Mutating a minibinder against a Desulfocapsaceae DUF5329 protein

The target is a DUF5329 family protein from Desulfocapsaceae, or possibly one domain of it: MKVFLLSLIFFATTTTNLAASENRANEEIDYLLNYISESGCTFIRNGKEYPSTKAAEHLQYKYGKVKNRIPDADTFIAKIASASSITRKQYEVQCGDERLPSGKWLKDALESFRLESRHS

The starting design is a 92-residue helical minibinder: DEEEEEEEEEEFEEEEDRNDDALYLLIVLIKTEIEELKEEMDRIPPRPIRRIRRRMRRMLRAVRRKRKISEADRELIKLIRKILKMLDKAED

Predicted complex (target, then binder):
Amino acid sequence: MKVFLLSLIFFATTTTNLAASENRANEEIDYLLNYISESGCTFIRNGKEYPSTKAAEHLQYKYGKVKNRIPDADTFIAKIASASSITRKQYEVQCGDERLPSGKWLKDALESFRLESRHS
Amino acid sequence: DEEEEEEEEEEFEEEEDRNDDALYLLIVLIKTEIEELKEEMDRIPPRPIRRIRRRMRRMLRAVRRKRKISEADRELIKLIRKILKMLDKAED
């Protein structure tokens, strides 16, 4: 009963089409790029440190090269923002004393954004 | 440890290489990142270069064995050959 009712509500409230899906992906990826840029955190890529604005510019450039093959924000995080395609080293972010993989940091931000969007 | 990690990564790569959309994404990212790494570092570390070269050669052989070569396959071959040239220059 409980699962059945949740399934019906989900189906009724999440009708999407191709244009709506593209808009959501663009919105969420733009949010993530801005989240990076405005963070003021230090970003680590291939052993080098970058300010947040440079990190956002780098990911914007890579995303722009492959935008037509990135269908959603989860794929953007996984394929663009998490690790070097060449060295396979994970990108990292340092905010104050906290240092963690950029992929996890962005995934947490995306989850929060999605929760806020649902309650709006 | 490194060898075990590489073996696992190669198995994942072979599965991913069978997906044309994922393959194109990877190839464009590799091409873009080679130029970035050349500016960030005097020299890309040799182990990543060897791994990518093996993968590019494996993919090139797989595409060239197909009975029918599509326009997408021709574009893929061009990109793979370009990456192999860029890797050769990166080792110099």

Its first helix lies along a site rich in lysine and arginine. Binder L25, V28 and L29 cover the area around target V66, E33 reaches target K62, S84 and S85, and E40 pairs with target R45. The second helix meets the target loop at I86, T87 and R88. All structures and binding changes here are computational predictions, with no experimental observation behind them. Each trial is compared with the parent, meaning the best design so far.

Trial 1. E16Y/I30M replaces a glutamate that pairs with target K79 and an isoleucine that grazes target S85 and I86. The variant ranks worse. M30 settles against both loop residues, but Y16 finds no lasting partner, and binder R51 loses its hydrogen bond to the target I86 backbone. The missing salt bridge or the disturbed loop contacts could each be responsible.

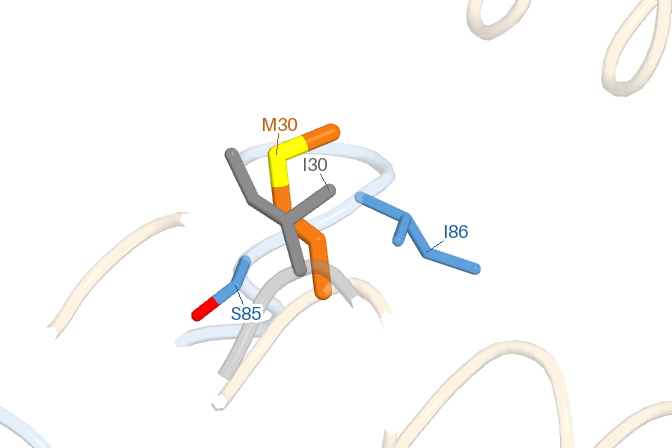
I30M beside target S85 and I86, with the old side chain in gray, the new one in orange and target residues in blue. These views use one predicted model apiece and draw its polar contacts as dashes; the text goes by what most predictions agree on, which may be fewer bonds.

Trial 2. In E33Y/E40Q, both glutamates are well connected. E33 forms a salt bridge with target K62 and hydrogen bonds with S84 and S85, while E40 pairs with target R45 and hydrogen bonds to K48 and Y50. The result is expected to be a far weaker binder. It has no reliable placement on the target, plausibly because two charges are gone and a bulky ring cannot reproduce the carboxylate's bonding at 33.

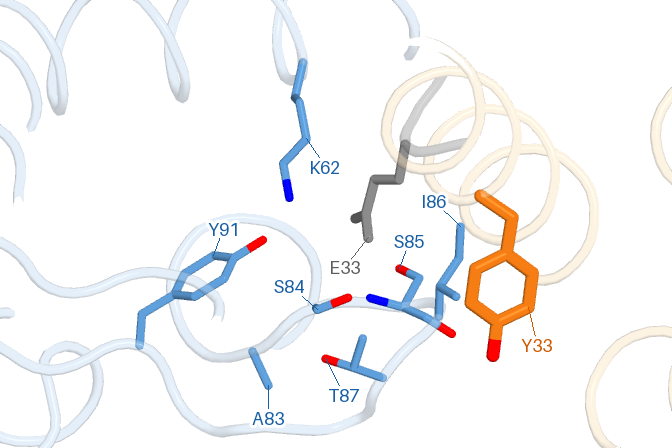
E33Y laid onto the parent's pose, among target K62, A83 to T87 and Y91.

Trial 3. E13D/E36Q shortens the partner of target R88 and neutralizes a glutamate that hydrogen bonds to target H58. The pair is predicted to be harmless. D13 no longer holds R88, while Q36 keeps the H58 bond and rests against target Y61. The salt bridge from 13 seems dispensable, and an amide can apparently do the job at 36.

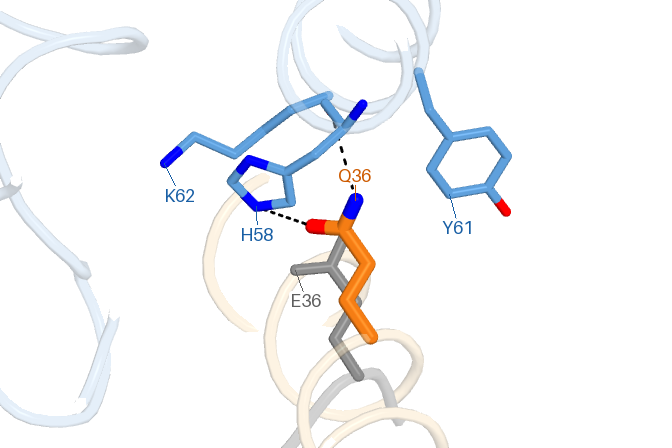
E36Q with target H58, Y61 and K62.

Trial 4. E9G/T32D removes another salt bridge to target R88 and changes a threonine lying against target Y61. This ranks worse. G9 hardly reaches R88, and D32 trades Y61 for a salt bridge with target K65, which loses its contact with binder V28. A new charge pair may be poor compensation for those losses, and both glycine and aspartate tend to destabilize helices.

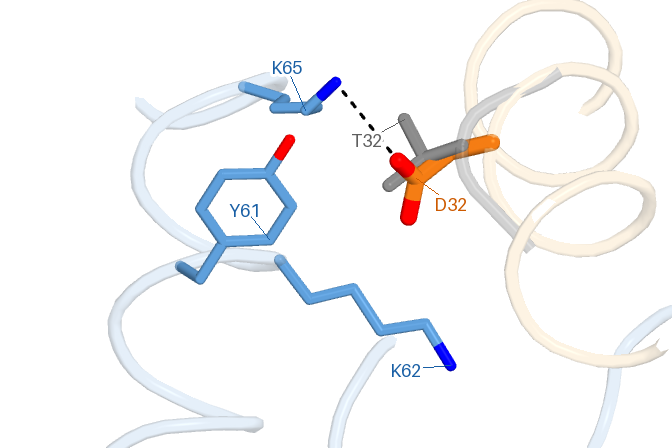
T32D near target Y61, K62 and K65.

Trial 5. L29N/E36Y alters a leucine touching target V66 and I80, along with the glutamate bonded to target H58. A stronger binder is expected, and it becomes the parent. N29 hydrogen bonds to the backbone of target K79, Y36 lies against target H58 and Y61, and binder E35 gains a bond to Y61. The asparagine may satisfy a backbone group that leucine can only cover, though the tyrosine's broader surface could also contribute.

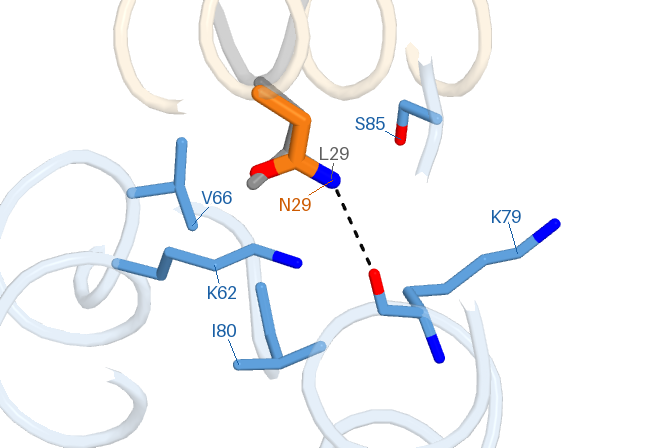
L29N among target K62, V66, K79, I80 and S85.

Trial 6. L25I/I44F changes a leucine that sits against target V66, I70 and K79, plus a loop isoleucine with no regular target partner. The combination is predicted to be helpful and is carried forward. I25 touches target V66, R69 and I70, and binder D21 and Y24 gain contact with target R69 and V66, respectively. F44 has no persistent contact at this stage. The branched isoleucine may seat this end of the helix better, but the two effects cannot be separated.

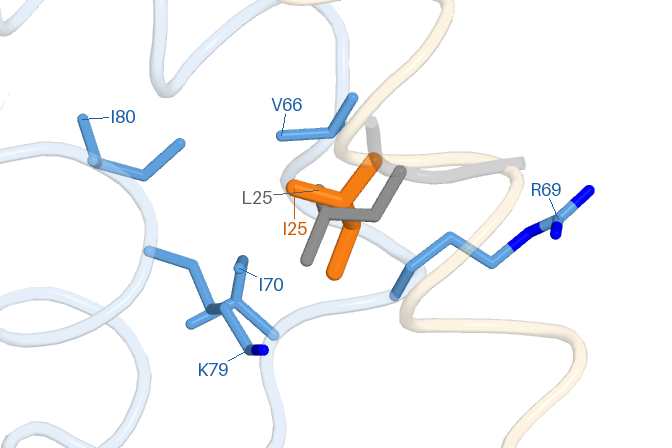
L25I with target V66, R69, I70, K79 and I80.

Trial 7. D21V/E39K takes away an aspartate paired with target R69 and reverses a charge at the fringe of target K48. The ranking hardly moves. Neither new side chain engages the target consistently, which suggests that the R69 salt bridge adds little, as is common for exposed ion pairs.

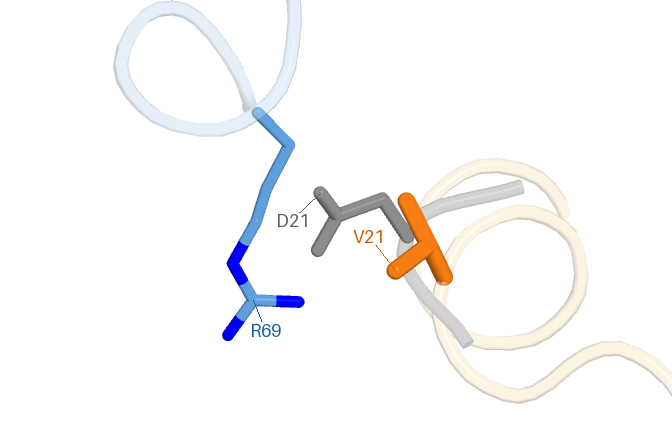
D21V beside target R69.

Trial 8. L26I/I52R involves a leucine that only brushes target S85 and an isoleucine resting on target I86. It ranks far worse. I26 remains marginal, while R52 hydrogen bonds to the target S85 backbone but sits close to target R88. Binder L37 and P48 also lose contact with I86. Charge repulsion and poorer nonpolar cover for I86 are the likely costs, although L26I is not tested separately.

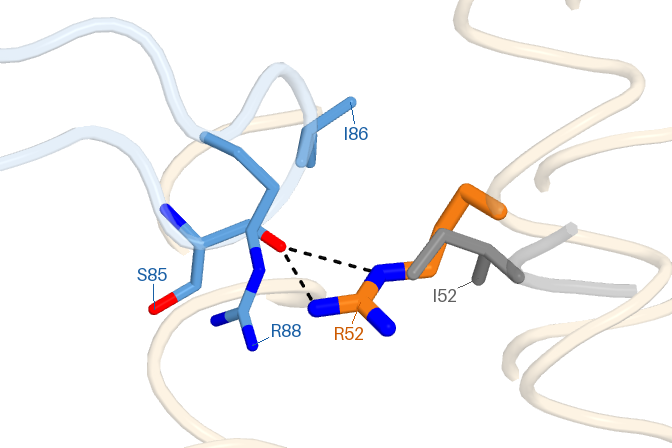
I52R near target S85, I86 and R88.

Trial 9. P48E replaces a proline in the second helix that touches target I86 and T87. This single mutation ranks better and joins the parent. E48 itself makes no lasting target contact. Elsewhere, binder I25 reaches target K79, E33 bonds to target Y91 and E39 pairs with target K48, while E35 and Y36 let go of target Y61. The benefit looks indirect, perhaps from a small shift in seating or from extra negative charge near a basic site.

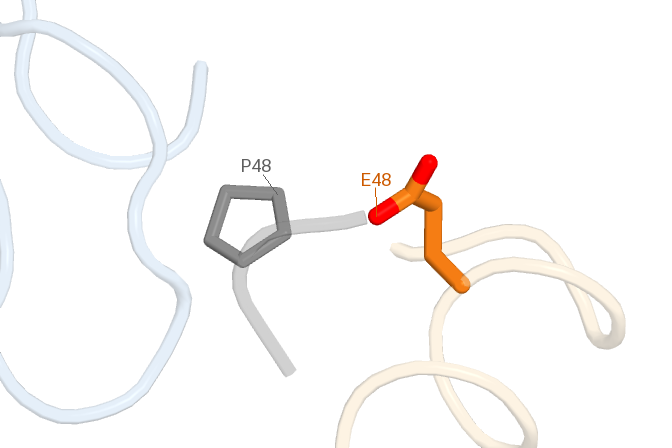
P48E, with the earlier binder laid onto the new pose and no target residue close enough to draw.

Trial 10. M59N changes a second-helix methionine that has no stable contact with the target. Predicted binding is essentially unchanged. N59 makes no such contact either, consistent with a position outside the interface.

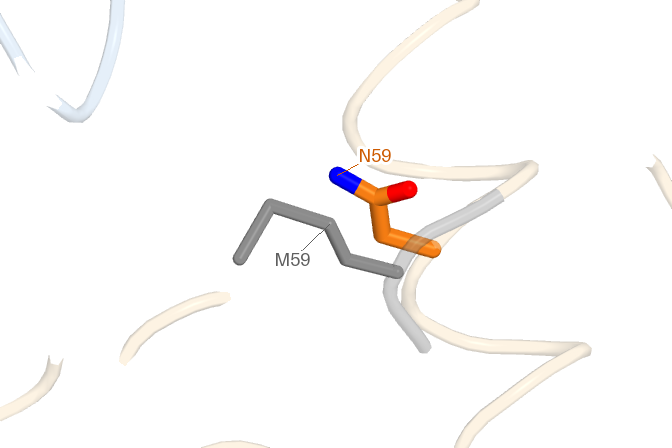
M59N, with no target residue near enough to be shown.

Trial 11. R43I/M59N combines that same mutation with replacement of an arginine that skims target G47 and K48. The variant ranks level with the parent. I43 lies against G47, and N59 again stays clear of the target. Since M59N alone is neutral, this small peripheral contact seems to be worth little.

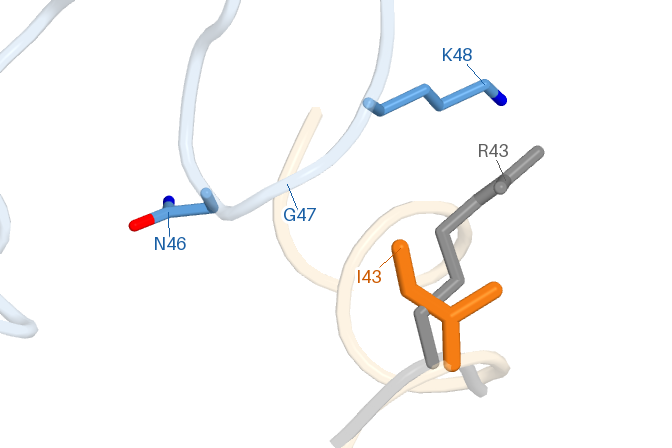
R43I beside target N46, G47 and K48.

Trial 12. T32L/E33Y changes the threonine against target Y61 and K62 and its neighboring glutamate, which now bonds to target K62, S84, Y91 and the backbone of S85 and I86. The pair is predicted to be very harmful. No dependable bound arrangement emerges. E33Y is shared with trial 2, making it the main suspect, though the larger leucine could add crowding.

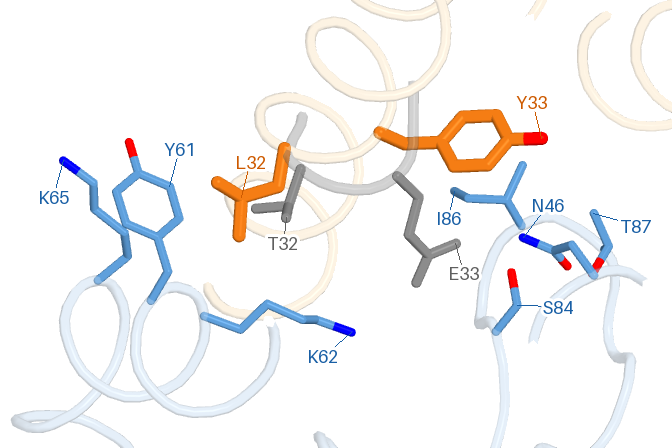
T32L and E33Y with target N46, Y61, K62, K65, S84, I86 and T87.

Trial 13. E6R/Y36D reverses a charge that does not engage the target and replaces the tyrosine resting on target H58. It ranks about the same. R6 stays unengaged, and D36 forms a salt bridge with target R45. Position 36 evidently need not be aromatic, perhaps because one interaction substitutes for another.

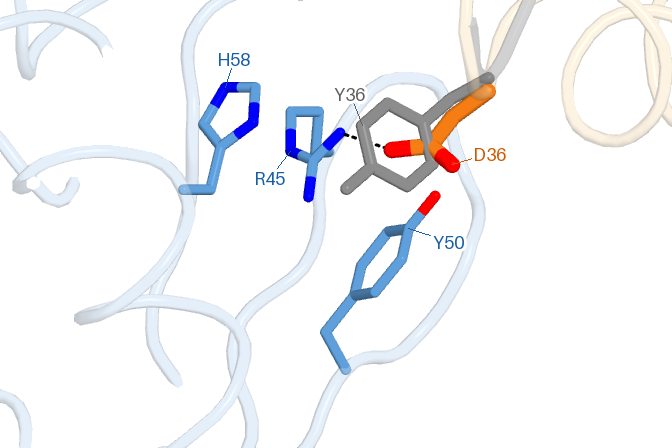
Y36D among target R45, Y50 and H58.

Trial 14. D21Y/E40D changes the partner of target R69 and shortens a glutamate that pairs with target R45, bonds to N46 and Y50, and touches K48. No clear change in binding is expected. Y21 spreads over target R69, P71 and T75, while D40 keeps only N46. Either the added surface offsets the lost bonds, or neither matters much.

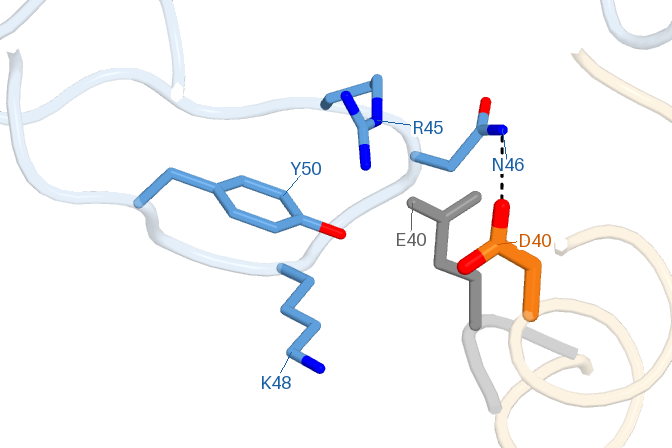
E40D with target R45, N46, K48 and Y50.

Trial 15. D21P/N29H again removes the aspartate paired with target R69, along with an asparagine that touches target K62 and bonds to S85 and the K79 backbone. A much weaker binder is predicted. P21 scarcely meets R69, and H29 presses against target K62 and I80 without those hydrogen bonds. Binder I25 and E33 lose contacts too. Other residues are tolerated at 21, so histidine may fit poorly at 29, but proline could equally be distorting the helix.

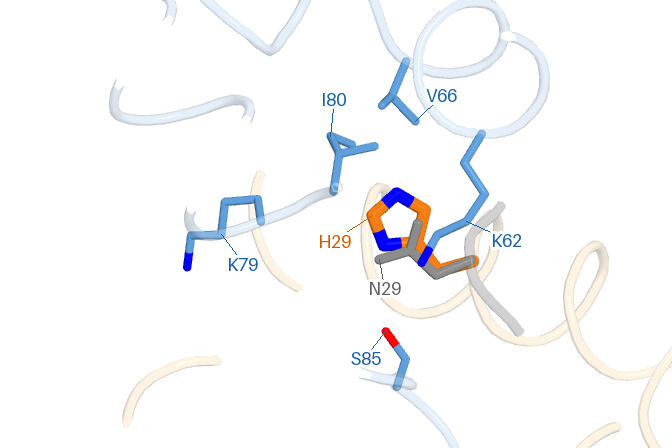
N29H among target K62, V66, K79, I80 and S85.

Trial 16. E33K/R55K reverses the charge facing target K62, S84 and Y91, and replaces an arginine that bonds to the target S85 and I86 backbone and lies against R88. This ranks far worse, and the binder's position becomes uncertain. Lysine at 33 would probably repel K62 and cannot accept hydrogen bonds as a carboxylate does. Losing the arginine's bonds may add to the damage.

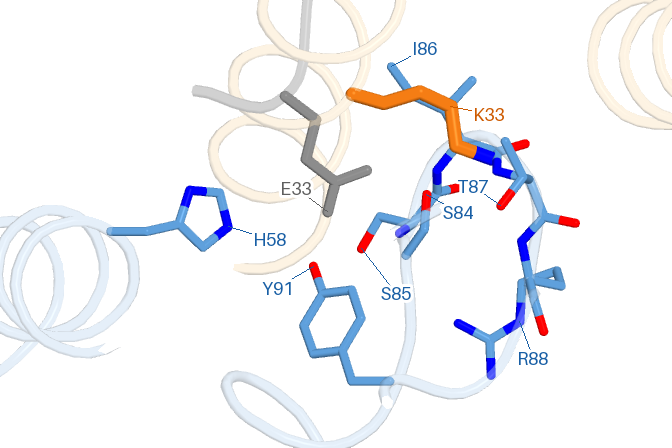
E33K laid onto the parent's pose, near target H58, S84 to R88 and Y91.

Trial 17. D21E/V28L lengthens both the acid paired with target R69 and the valine touching target K65 and V66. The prediction is neutral. Both keep their partners. Binder E35 and Y36 regain target Y61, while I25 loses target V66, I70 and K79, so the extra bulk may simply redistribute contact along the helix.

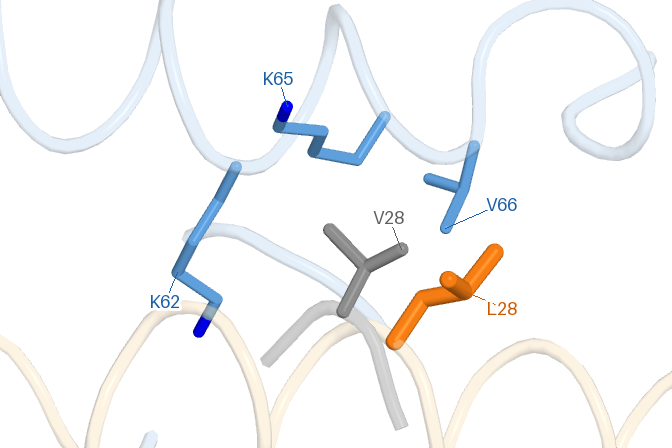
V28L beside target K62, K65 and V66.

The best design overall comes from trial 9, carries L25I/L29N/E36Y/I44F/P48E, and ranks far better than the start, with a confidently predicted interface: DEEEEEEEEEEFEEEEDRNDDALYILIVNIKTEIEYLKEEMDRFPPREIRRIRRRMRRMLRAVRRKRKISEADRELIKLIRKILKMLDKAED

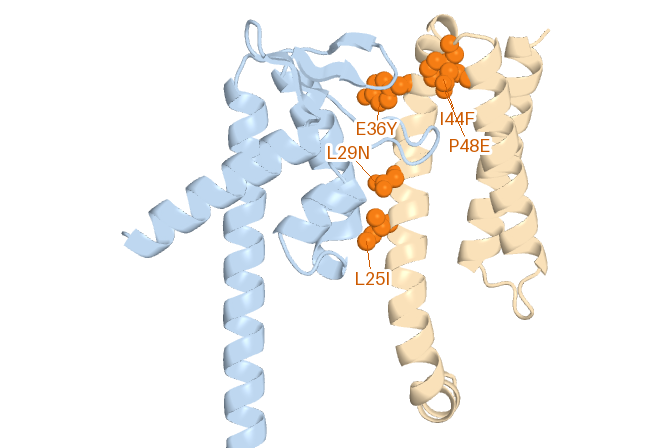
The final complex, with the target in pale blue, the binder in pale orange and side chains that differ from the start as orange spheres.

The predictions favor a compact polar center on the binder's first helix. Keep glutamate at 33, facing target K62, Y91 and the S84 to I86 loop. Every variant with tyrosine or lysine there loses a reliable pose, although each also carries a second mutation. Beside it, asparagine at 29 suits target S85 and the K79 backbone.

Around that center, the favored design has nonpolar side chains. Binder Y24, I25 and V28 cover target V66 and its neighbors, while I30, L37, M56 and I83 surround target I86. In this final pose, binder F44 and I52 meet target T87, and R51 and R55 bond to the loop's backbone. Glutamate is preferred over proline at 48, despite making no steady contact.

Binder positions 13, 21, 36, 39, 43 and 59 tolerate the changes in the neutral trials, and an added salt bridge does not guarantee a predicted gain. Avoid placing arginine at 52 near target R88, and be wary of histidine at 29, aspartate at 32, and glycine or proline in the first helix, bearing in mind that each is tested only as part of a pair.